The target is a cysteine protease from an unclassified Caudoviricetes virus, possibly a single domain of the protein. The site addressed by the antibody Fv spans several β-strands and the end of an adjoining helix.

Target sequence: MIQAEMRTGDACILWVRDHGQSDVCNMVAGLVCTLAGWVHNTADRVLDCRTEPGDASIIAKGGEQMRAGFDFVAQGLRQLEASFPQELRFLEK

Starting Fv: VH: EVQLVESGGGLVQPGGSLRLSCVASGFTFYLFSMNWVRQAPGKGLEWLSYIRGRKPVTYYADSVKGRFTISRDNAKNSMYLQMNSLRAEDTAVYYCVRERLKLSPDDPDDDGQSWGQGTLVTVSS VL: DIVMTQSPLSLPVTPGEPASISCRSSQSLKEGIRNILDWYLQKPGQSPQLLIYLASRRASGVPDRFSGSGSGTDFTLKISRVEAEDVGVYYCMQYLDPSTFGQGTRLEIK

Folding the sequences together gives this model.
């Protein structure tokens, strides 16, 4: 089961770990890659932007536009969790 | 191969000005954040300034804020440090540093924070 | 600024023996699950090079005898078996807000 955790605030964080079915993994990876690109374009500072098998992490500071990208990706993750509740758990803080 | 080549160092009097340049090659320059770091002779490293590639965001250490200005020209693959109101304590080797975070599809390696060889600035009467 | 304090400042080591370098920050460097701290080595006559990022991750090409650990305000760099090529000055650096280096630890072969 894929575990995703997001926190928004002064620093915004997305952490994605563990594995699931390849289709759901690919959909989550698409969201993560999209957010990574958005953060690179809009954040005041990128503290972490790493993807490793079973462990992806994005940490960024600053920018109203950057934070809106986190909100957007959170919507995608909520919809994936609703569609595949046995494959993905999404924790928001 | 990632290369960063600093230039523009030299001898300058206190109160003077100097402009450092860093020419980058071997990577997609505009995607990367860049830093200036200095090292006074026989001393440790001091971070000075940061600039984003795609967004006009800069940060400065308190020791240089108001006196130094970081800038970049992405068309020339170049970063600059304009140094004004120079003091004896600004005497150091100045390094151009590429941020280690990589988001480009054509850059598969994420380990690469790269440093230039440095350029010496001497502030002396 | 966040103050970074290294200990010891000078570290003579016998080849083949372990070495340990401490780094402490004046504020927590933990952001979510990551600690926003890097380690660098500056070999004699060279520019600094990244060894460890995010407190515990080895940079590419760094031998596995190097390891980083710690969380929050206390961090450690360990070398399990020192080799002659490990001589130089080791720096920790935080980049949570905005960036500061420790004073450096000079590792020497005795």
């Amino acid at each position: 089961m894929i575990q995703a955790e997001m926190r928004t605030g002064d620093a915004c964080i997305l952490w994605v770990r563990d594995h699931g079915q390849s289709d759901v993994c690919n959909m989550v990876a698409g969201l993560v890659c999209t957010l990574a690109g958005w953060v690179h374009n809009t954040a005041d500072r990128v503290l972490d932007c790493r993807t490793e098998p079973g462990d992806a992490s994005i940490i960024a500071k600053g920018g109203e536009q950057m934070r809106a990208g986190f909100d957007f990706v959170a919507q995608g993750l909520r919809q994936l969790e609703a569609s595949f509740p046995q494959e993905l758990r999404f924790l928001e803080k | 191969e990632v290369q960063l080549v600093e230039s523009g160092g030299g001898l300058v009097q206190p109160g003077g000005s100097l402009r450092l340049s860093c020419v980058a090659s071997g990577f997609t320059f505009y995607l990367f954040s860049m830093n200036w770091v200095r090292q006074a002779p026989g001393k440790g490293l001091e971070w000075l300034s940061y600039i984003r590639g795609r967004k006009p965001v800069t940060y400065y250490a308190d020791s240089v804020k108001g006196r130094f200005t970081i800038s970049r020209d992405n068309a020339k693959n170049s970063m600059y440090l304009q140094m004004n109101s120079l003091r004896a304590e600004d005497t150091a080797v100045y390094y151009c540093v590429r941020e280690r975070l990589k988001l480009s599809p054509d850059d598969p390696d994420d380990d690469g924070q790269s440093w230039g060889q440095g350029t010496l600035v001497t502030v002396s009467s | 600024d966040i103050v970074m304090t290294q200990s010891p400042l000078s570290l003579p080591v016998t080849p083949g023996e372990p070495a340990s370098i401490s780094c402490r920050s004046s504020q927590s460097l933990k952001e979510g699950i990551r600690n926003i701290l890097d380690w660098y080595l500056q070999k004699p006559g060279q520019s600094p090079q990244l060894l460890i990022y995010l407190a515990s991750r080895r940079a590419s090409g760094v031998p596995d005898r190097f390891s980083g650990s710690g969380s929050g305000t206390d961090f450690t760099l360990k070398i399990s078996r020192v080799e002659a090529e490990d001589v130089g000055v080791y720096y920790c650096m935080q980049y949570l807000d905005p960036s500061t280096f420790g004073q450096g630890t000079r590792l020497e072969i005795k």

All structures and outcomes are computed rather than measured, so every effect on binding is a prediction. H: and L: mark heavy- and light-chain residues, numbered sequentially along each chain, and unprefixed residues belong to the target.

## Candidate 1

H:V57A/L:I36V shortens two side chains that rest against D44 and L47, respectively. The pair is expected to reduce affinity sharply, and the starting Fv remains the working design. No reliable pose emerges, so lost nonpolar packing is only a plausible cause.

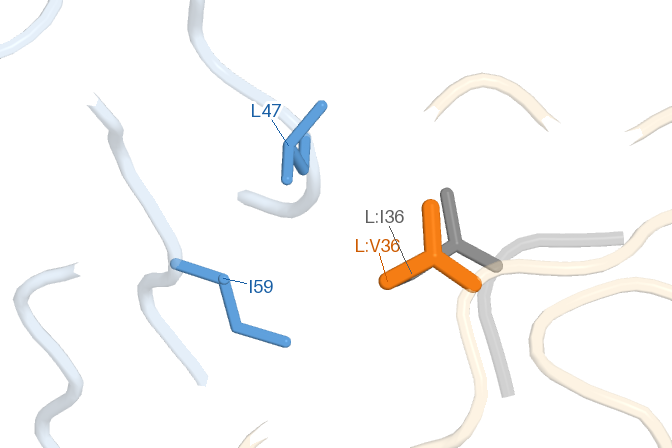
L:I36V is shown near L47 and I59, with the old side chain gray, the new one orange and target residues blue. Here and below, any dashes link polar atoms that lie close in one sampled model; some don't hold up in repeat predictions, and the text doesn't count them.

## Candidate 2

H:L103D/L:S99Y replaces a CDR-H3 leucine lying against A36, H40 and C49, and a CDR-L3 serine hydrogen-bonded to R45. A large enhancement of affinity is expected, and both replacements are kept. H:D103 hydrogen-bonds to H40, L:Y99 lies against R45, and H:K102 gains a backbone-to-backbone bond with C49. Better pairing with this target strand may explain the gain, though neither replacement is isolated.

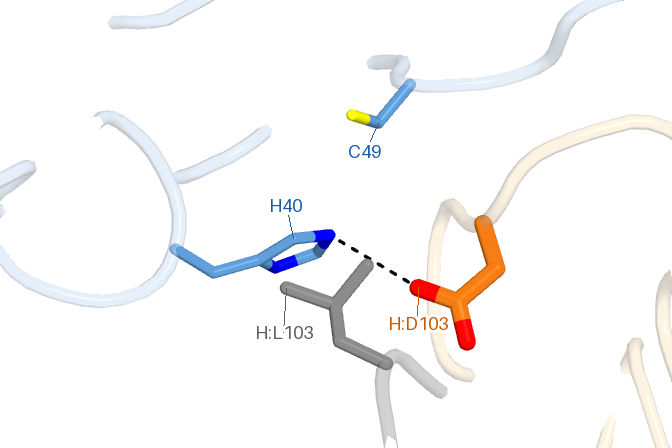
H:L103D appears with H40 and C49, the old binder superimposed on the new pose.

## Candidate 3

L:G32T/L:P98F alters a CDR-L1 glycine that grazes I13 and W15, and a CDR-L3 proline whose backbone bonds to R45. It is expected to reduce affinity and is dropped. L:T32 reaches W15 and L:F98 keeps the backbone bond, but L:Y99 leaves R45 and L:Y95 loses its bond to the L47 backbone. The added bulk may displace these neighbors.

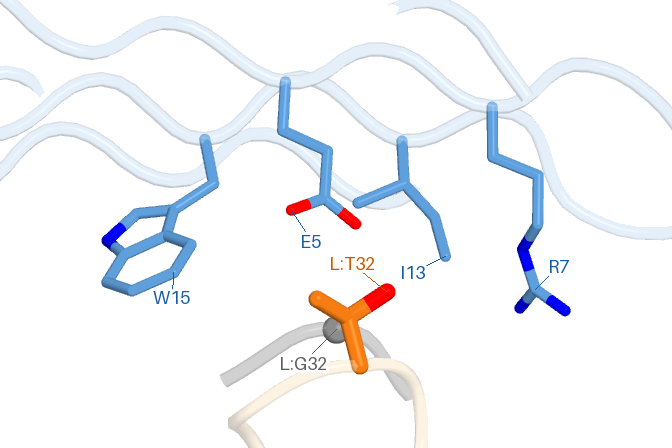
L:G32T is drawn with E5, R7, I13 and W15.

## Candidate 4

In H:S33D/H:R54K/L:L96A/L:P98L, the original serine has no stable contact and the CDR-H2 arginine bonds to N41. Both CDR-L3 backbones bond to R45, and that of L:L96 also to K61. The set is expected to enhance affinity and joins the working design. H:K54 retains N41, L:A96 retains K61 and L:L98 retains R45, while L:E31 gains a salt bridge to K61. That bridge may contribute, but no single replacement can be credited.

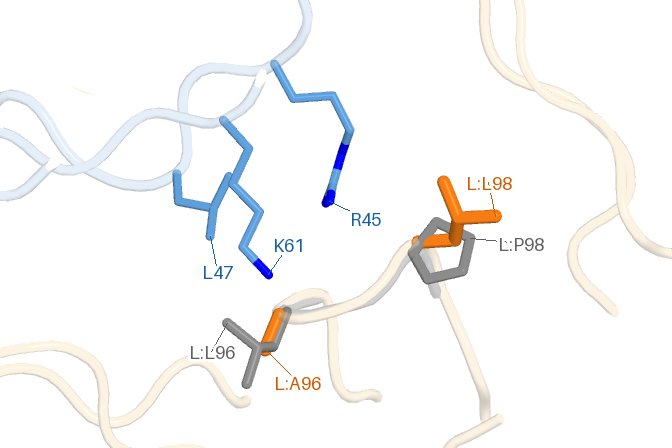
L:L96A/L:P98L is shown beside R45, L47 and K61.

## Candidate 5

L:Y53I/L:Y95K removes a framework tyrosine skimming R50 and a CDR-L3 tyrosine that covers L47 and bonds to R45 through its backbone. Reduced affinity is expected, so the working design stands. L:K95 keeps the bond but not the packing, and H:Y50 loses its contacts with D44 and R45. Lysine may be poorly suited between a leucine and an arginine.

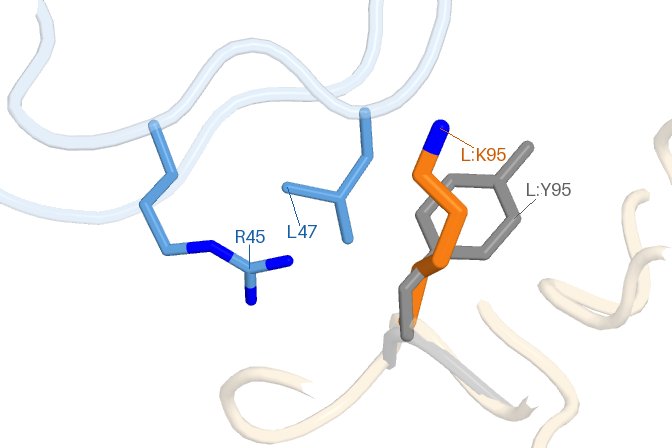
L:Y95K appears with R45 and L47.

## Candidate 6

H:L31S/H:V57T/L:R34M changes a CDR-H1 leucine without a steady partner, the valine on D44, and a CDR-L1 arginine that touches I59 and forms a salt bridge with D48. Predicted affinity is essentially unchanged, and nothing is carried forward. H:T57 adds a hydrogen bond to D44, while L:M34 keeps only I59. Gain and loss may cancel, or the D48 bridge may matter little.

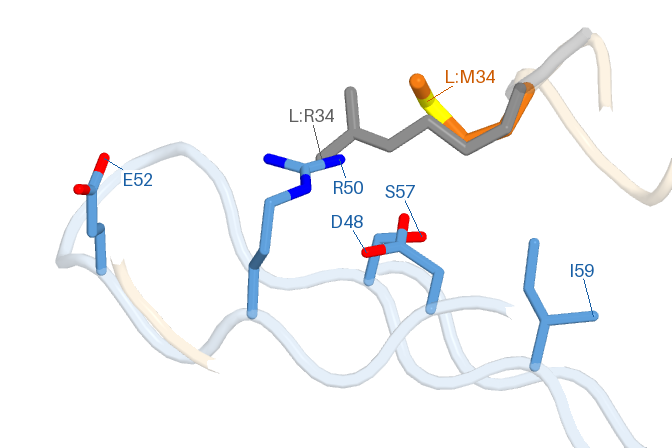
L:R34M is shown among D48, R50, E52, S57 and I59.

## Candidate 7

H:R52M/H:K102H/L:Y95I replaces the CDR-H2 arginine bonded to the H40 and A43 backbones, the CDR-H3 lysine running along V46 to C49, and the tyrosine on L47. The combination is expected to reduce affinity greatly and is discarded. H:H102 adds bonds to the strand, but H:M52 merely touches D44 and L:I95 leaves L47. Methionine cannot donate arginine's hydrogen bonds, which is a likely part of the cost.

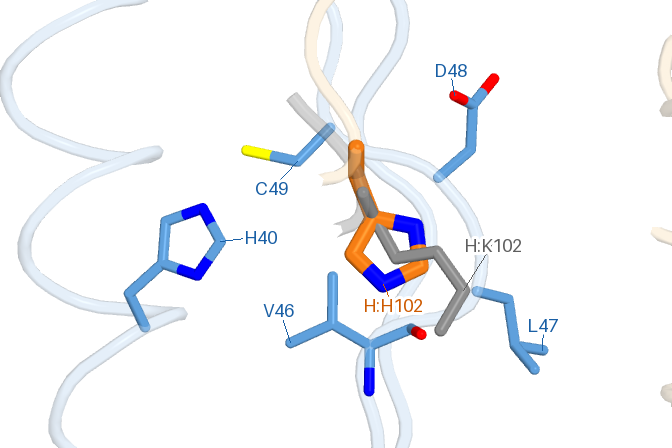
H:K102H is drawn with H40 and V46 through C49.

## Candidate 8

H:S104G/H:P108S/L:A96L changes two CDR-H3 residues with little or no target contact and the alanine whose backbone bonds to K61. Affinity is expected to stay about level, leaving the working design in place. L:L96 regains its R45 bond, while the bridge from L:E31 to K61 disappears. Contact through the backbone may explain why alanine and leucine both fit here.

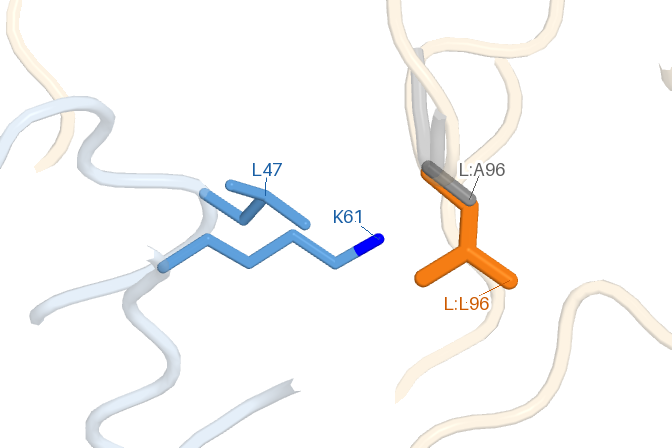
L:A96L appears beside L47 and K61.

## Candidate 9

H:K55Q/L:E31W/L:I33N/L:A96Y replaces a CDR-H2 lysine paired with D44, a CDR-L1 glutamate paired with R7 and K61, an isoleucine on W15, and the alanine bonded to K61. The expected result is reduced affinity, and the set is not kept. L:W31 covers A11, I13 and I59, H:Q55 bonds to the T42 and A43 backbones, and L:N33 bonds to D55. These gains apparently fail to offset the missing salt bridges and lost packing on L47.

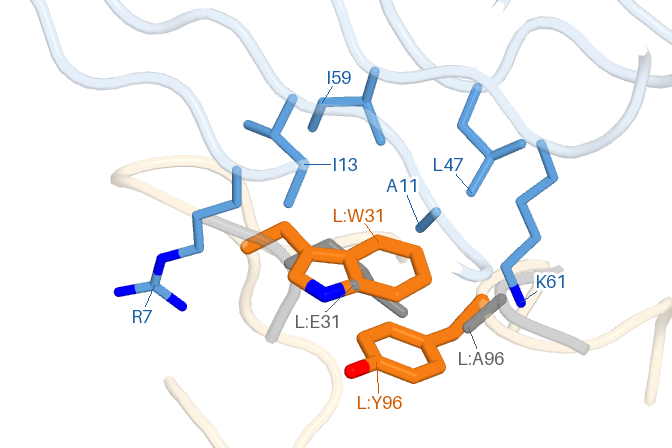
L:E31W/L:A96Y is shown with R7, A11, I13, L47, I59 and K61.

## Candidate 10

H:D103Y/H:S104T/L:R57S/L:L98N alters an aspartate now resting on C49, two residues grazing R50 and E52, and the leucine whose backbone bonds to R45. No appreciable change in affinity is expected, and the working design is retained. H:Y103 spreads over A36, G37, H40 and C49, but H:K102 loses its strand hydrogen bonds and L:N98 only brushes R45. Helix packing may compensate for weaker strand pairing.

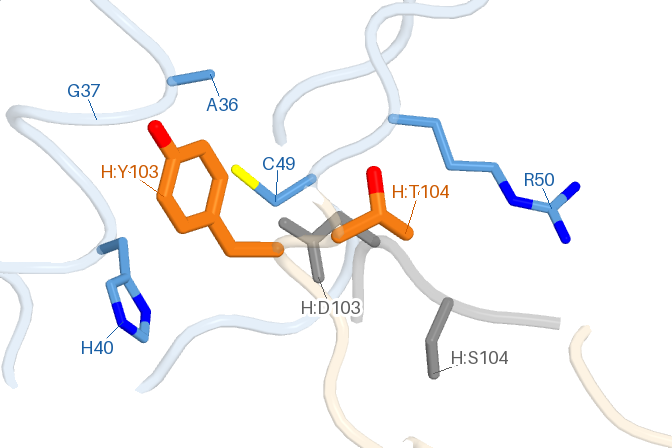
H:D103Y/H:S104T is drawn with A36, G37, H40, C49 and R50.

## Candidate 11

L:K30L/L:E31L/L:R34E changes a CDR-L1 lysine with no stable contact, the glutamate bridging R7 and K61, and the arginine paired with D48. Together they are expected to enhance affinity, and all three are adopted. L:L31 settles on I13 and I59, L:E34 forms a salt bridge with R50 despite nearby D48, and L:I33 reaches R17. Nonpolar cover for the isoleucines and the new charge pair plausibly outweigh the lost bridges.

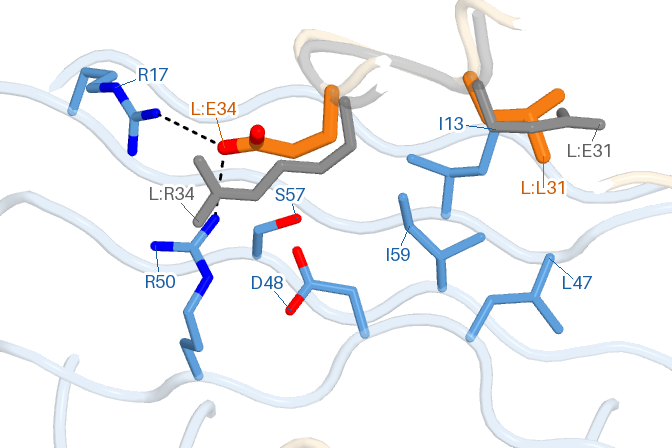
L:E31L/L:R34E appears with I13, R17, D48, R50 and I59.

## Candidate 12

L:L31R/L:G32R/L:Y95M replaces the leucine on I13 and I59, the glycine near W15, and the tyrosine whose backbone bonds to R45. A steep reduction in affinity is expected, and the candidate is set aside. Its pose is too uncertain to assign contacts, though two arginines could crowd this nonpolar patch and repel R7.

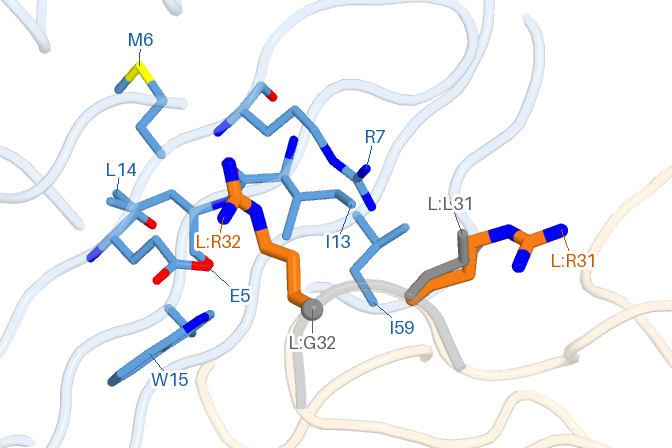
L:L31R/L:G32R is superimposed on the earlier pose near R7, I13, W15 and I59.

## Candidate 13

L:L31D/L:I36L/L:R57L changes the same leucine, the isoleucine on L47, and a CDR-L2 arginine close to R50. This candidate is expected to reduce affinity strongly and is not adopted. L:D31 pairs with R7 but leaves I59, L:I33 loses R17, and L:L36 still touches L47. A carboxylate against I13 may be costly, as may the altered branching beside L47.

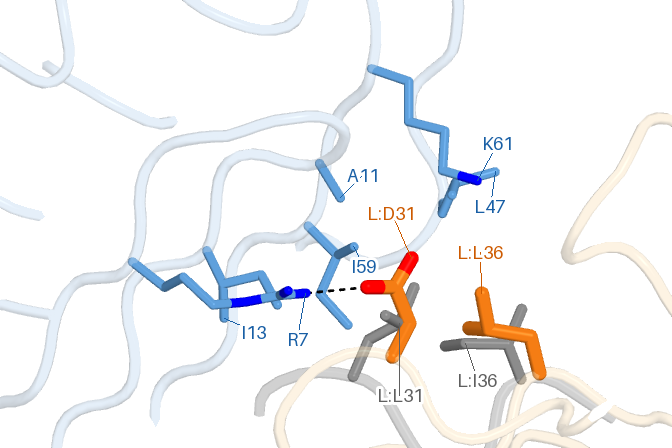
L:L31D/L:I36L is shown with R7, A11, I13, L47, I59 and K61.

## Candidate 14

H:V57K/H:K102V/L:I33N replaces the valine on D44, the lysine along V46 to C49, and the isoleucine on W15 and R17. With reduced affinity expected, the working design stays. H:K57 touches D44 without a salt bridge, L:N33 keeps only W15, and H:V102 contacts C49 and R50 without the former hydrogen bonds. Valine probably lacks the reach to follow the strand.

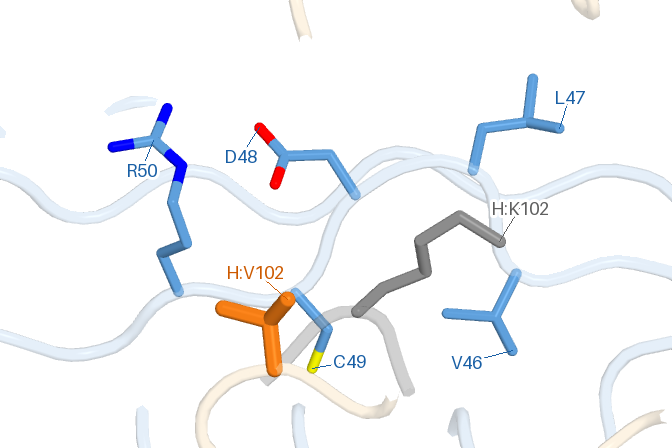
H:K102V is drawn beside V46 through R50.

## Candidate 15

H:K102F/L:R57D/L:D97I alters that same lysine, the arginine near R50, and a CDR-L3 aspartate grazing R45 and K61. The replacements are expected to reduce affinity severely and are rejected. No dependable pose is available to explain this, although phenylalanine has no side-chain donor for the V46 backbone.

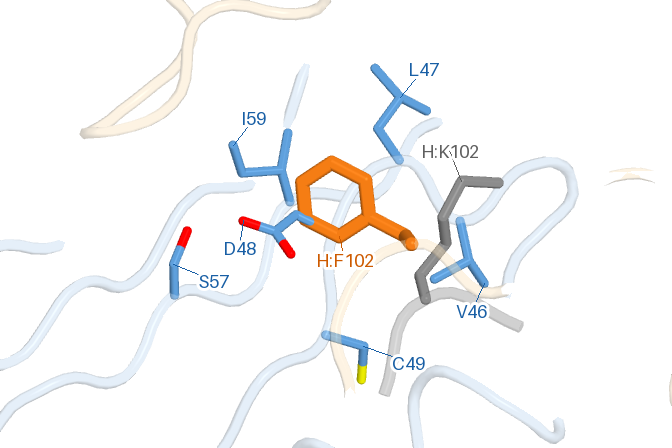
H:K102F is superimposed on the earlier pose near V46 through C49, S57 and I59.

## Final design and target preferences

Candidate 11 is the best design overall and is expected to enhance affinity greatly over the starting Fv. It carries H:S33D/H:R54K/H:L103D and L:K30L/L:E31L/L:R34E/L:L96A/L:P98L/L:S99Y.

Final Fv: VH: EVQLVESGGGLVQPGGSLRLSCVASGFTFYLFDMNWVRQAPGKGLEWLSYIRGKKPVTYYADSVKGRFTISRDNAKNSMYLQMNSLRAEDTAVYYCVRERLKDSPDDPDDDGQSWGQGTLVTVSS VL: DIVMTQSPLSLPVTPGEPASISCRSSQSLLLGIENILDWYLQKPGQSPQLLIYLASRRASGVPDRFSGSGSGTDFTLKISRVEAEDVGVYYCMQYADLYTFGQGTRLEIK

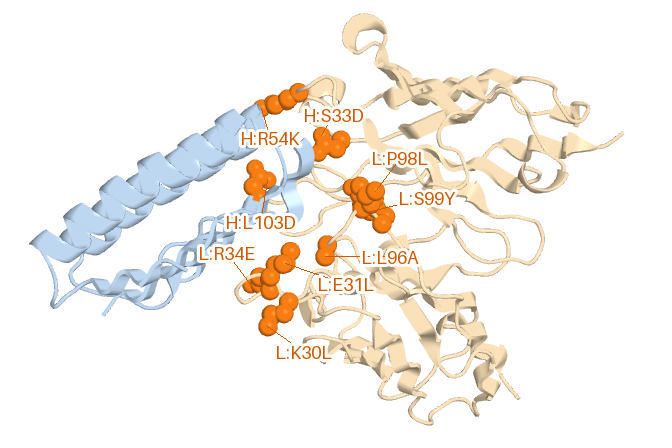
The final complex shows the target in pale blue, the binder in pale orange, and side chains that differ from the start as orange spheres.

The predictions favor long hydrogen-bond donors around the helix end and the following strand: H:R52 for the H40 and A43 backbones, H:K54 for N41, H:K55 for T42 and D44, and H:K102 along V46 to C49. Tyrosines H:Y50, H:Y59 and L:Y99 flank R45, which also bonds to the CDR-L3 backbone. In CDR-L1, they favor aliphatic side chains, with L:L31 on I13 and I59, L:I33 on W15 and L:I36 on L47, alongside acidic L:E34 facing R50. The positions of H:D103 and L:A96 appear more permissive.

The predictions disfavor putting a charge back in place of L:L31, enlarging L:G32, making L:I33 polar, and replacing H:R52, H:K102, L:I36 or L:Y95. Each of these preferences is inferred from replacements made in combination.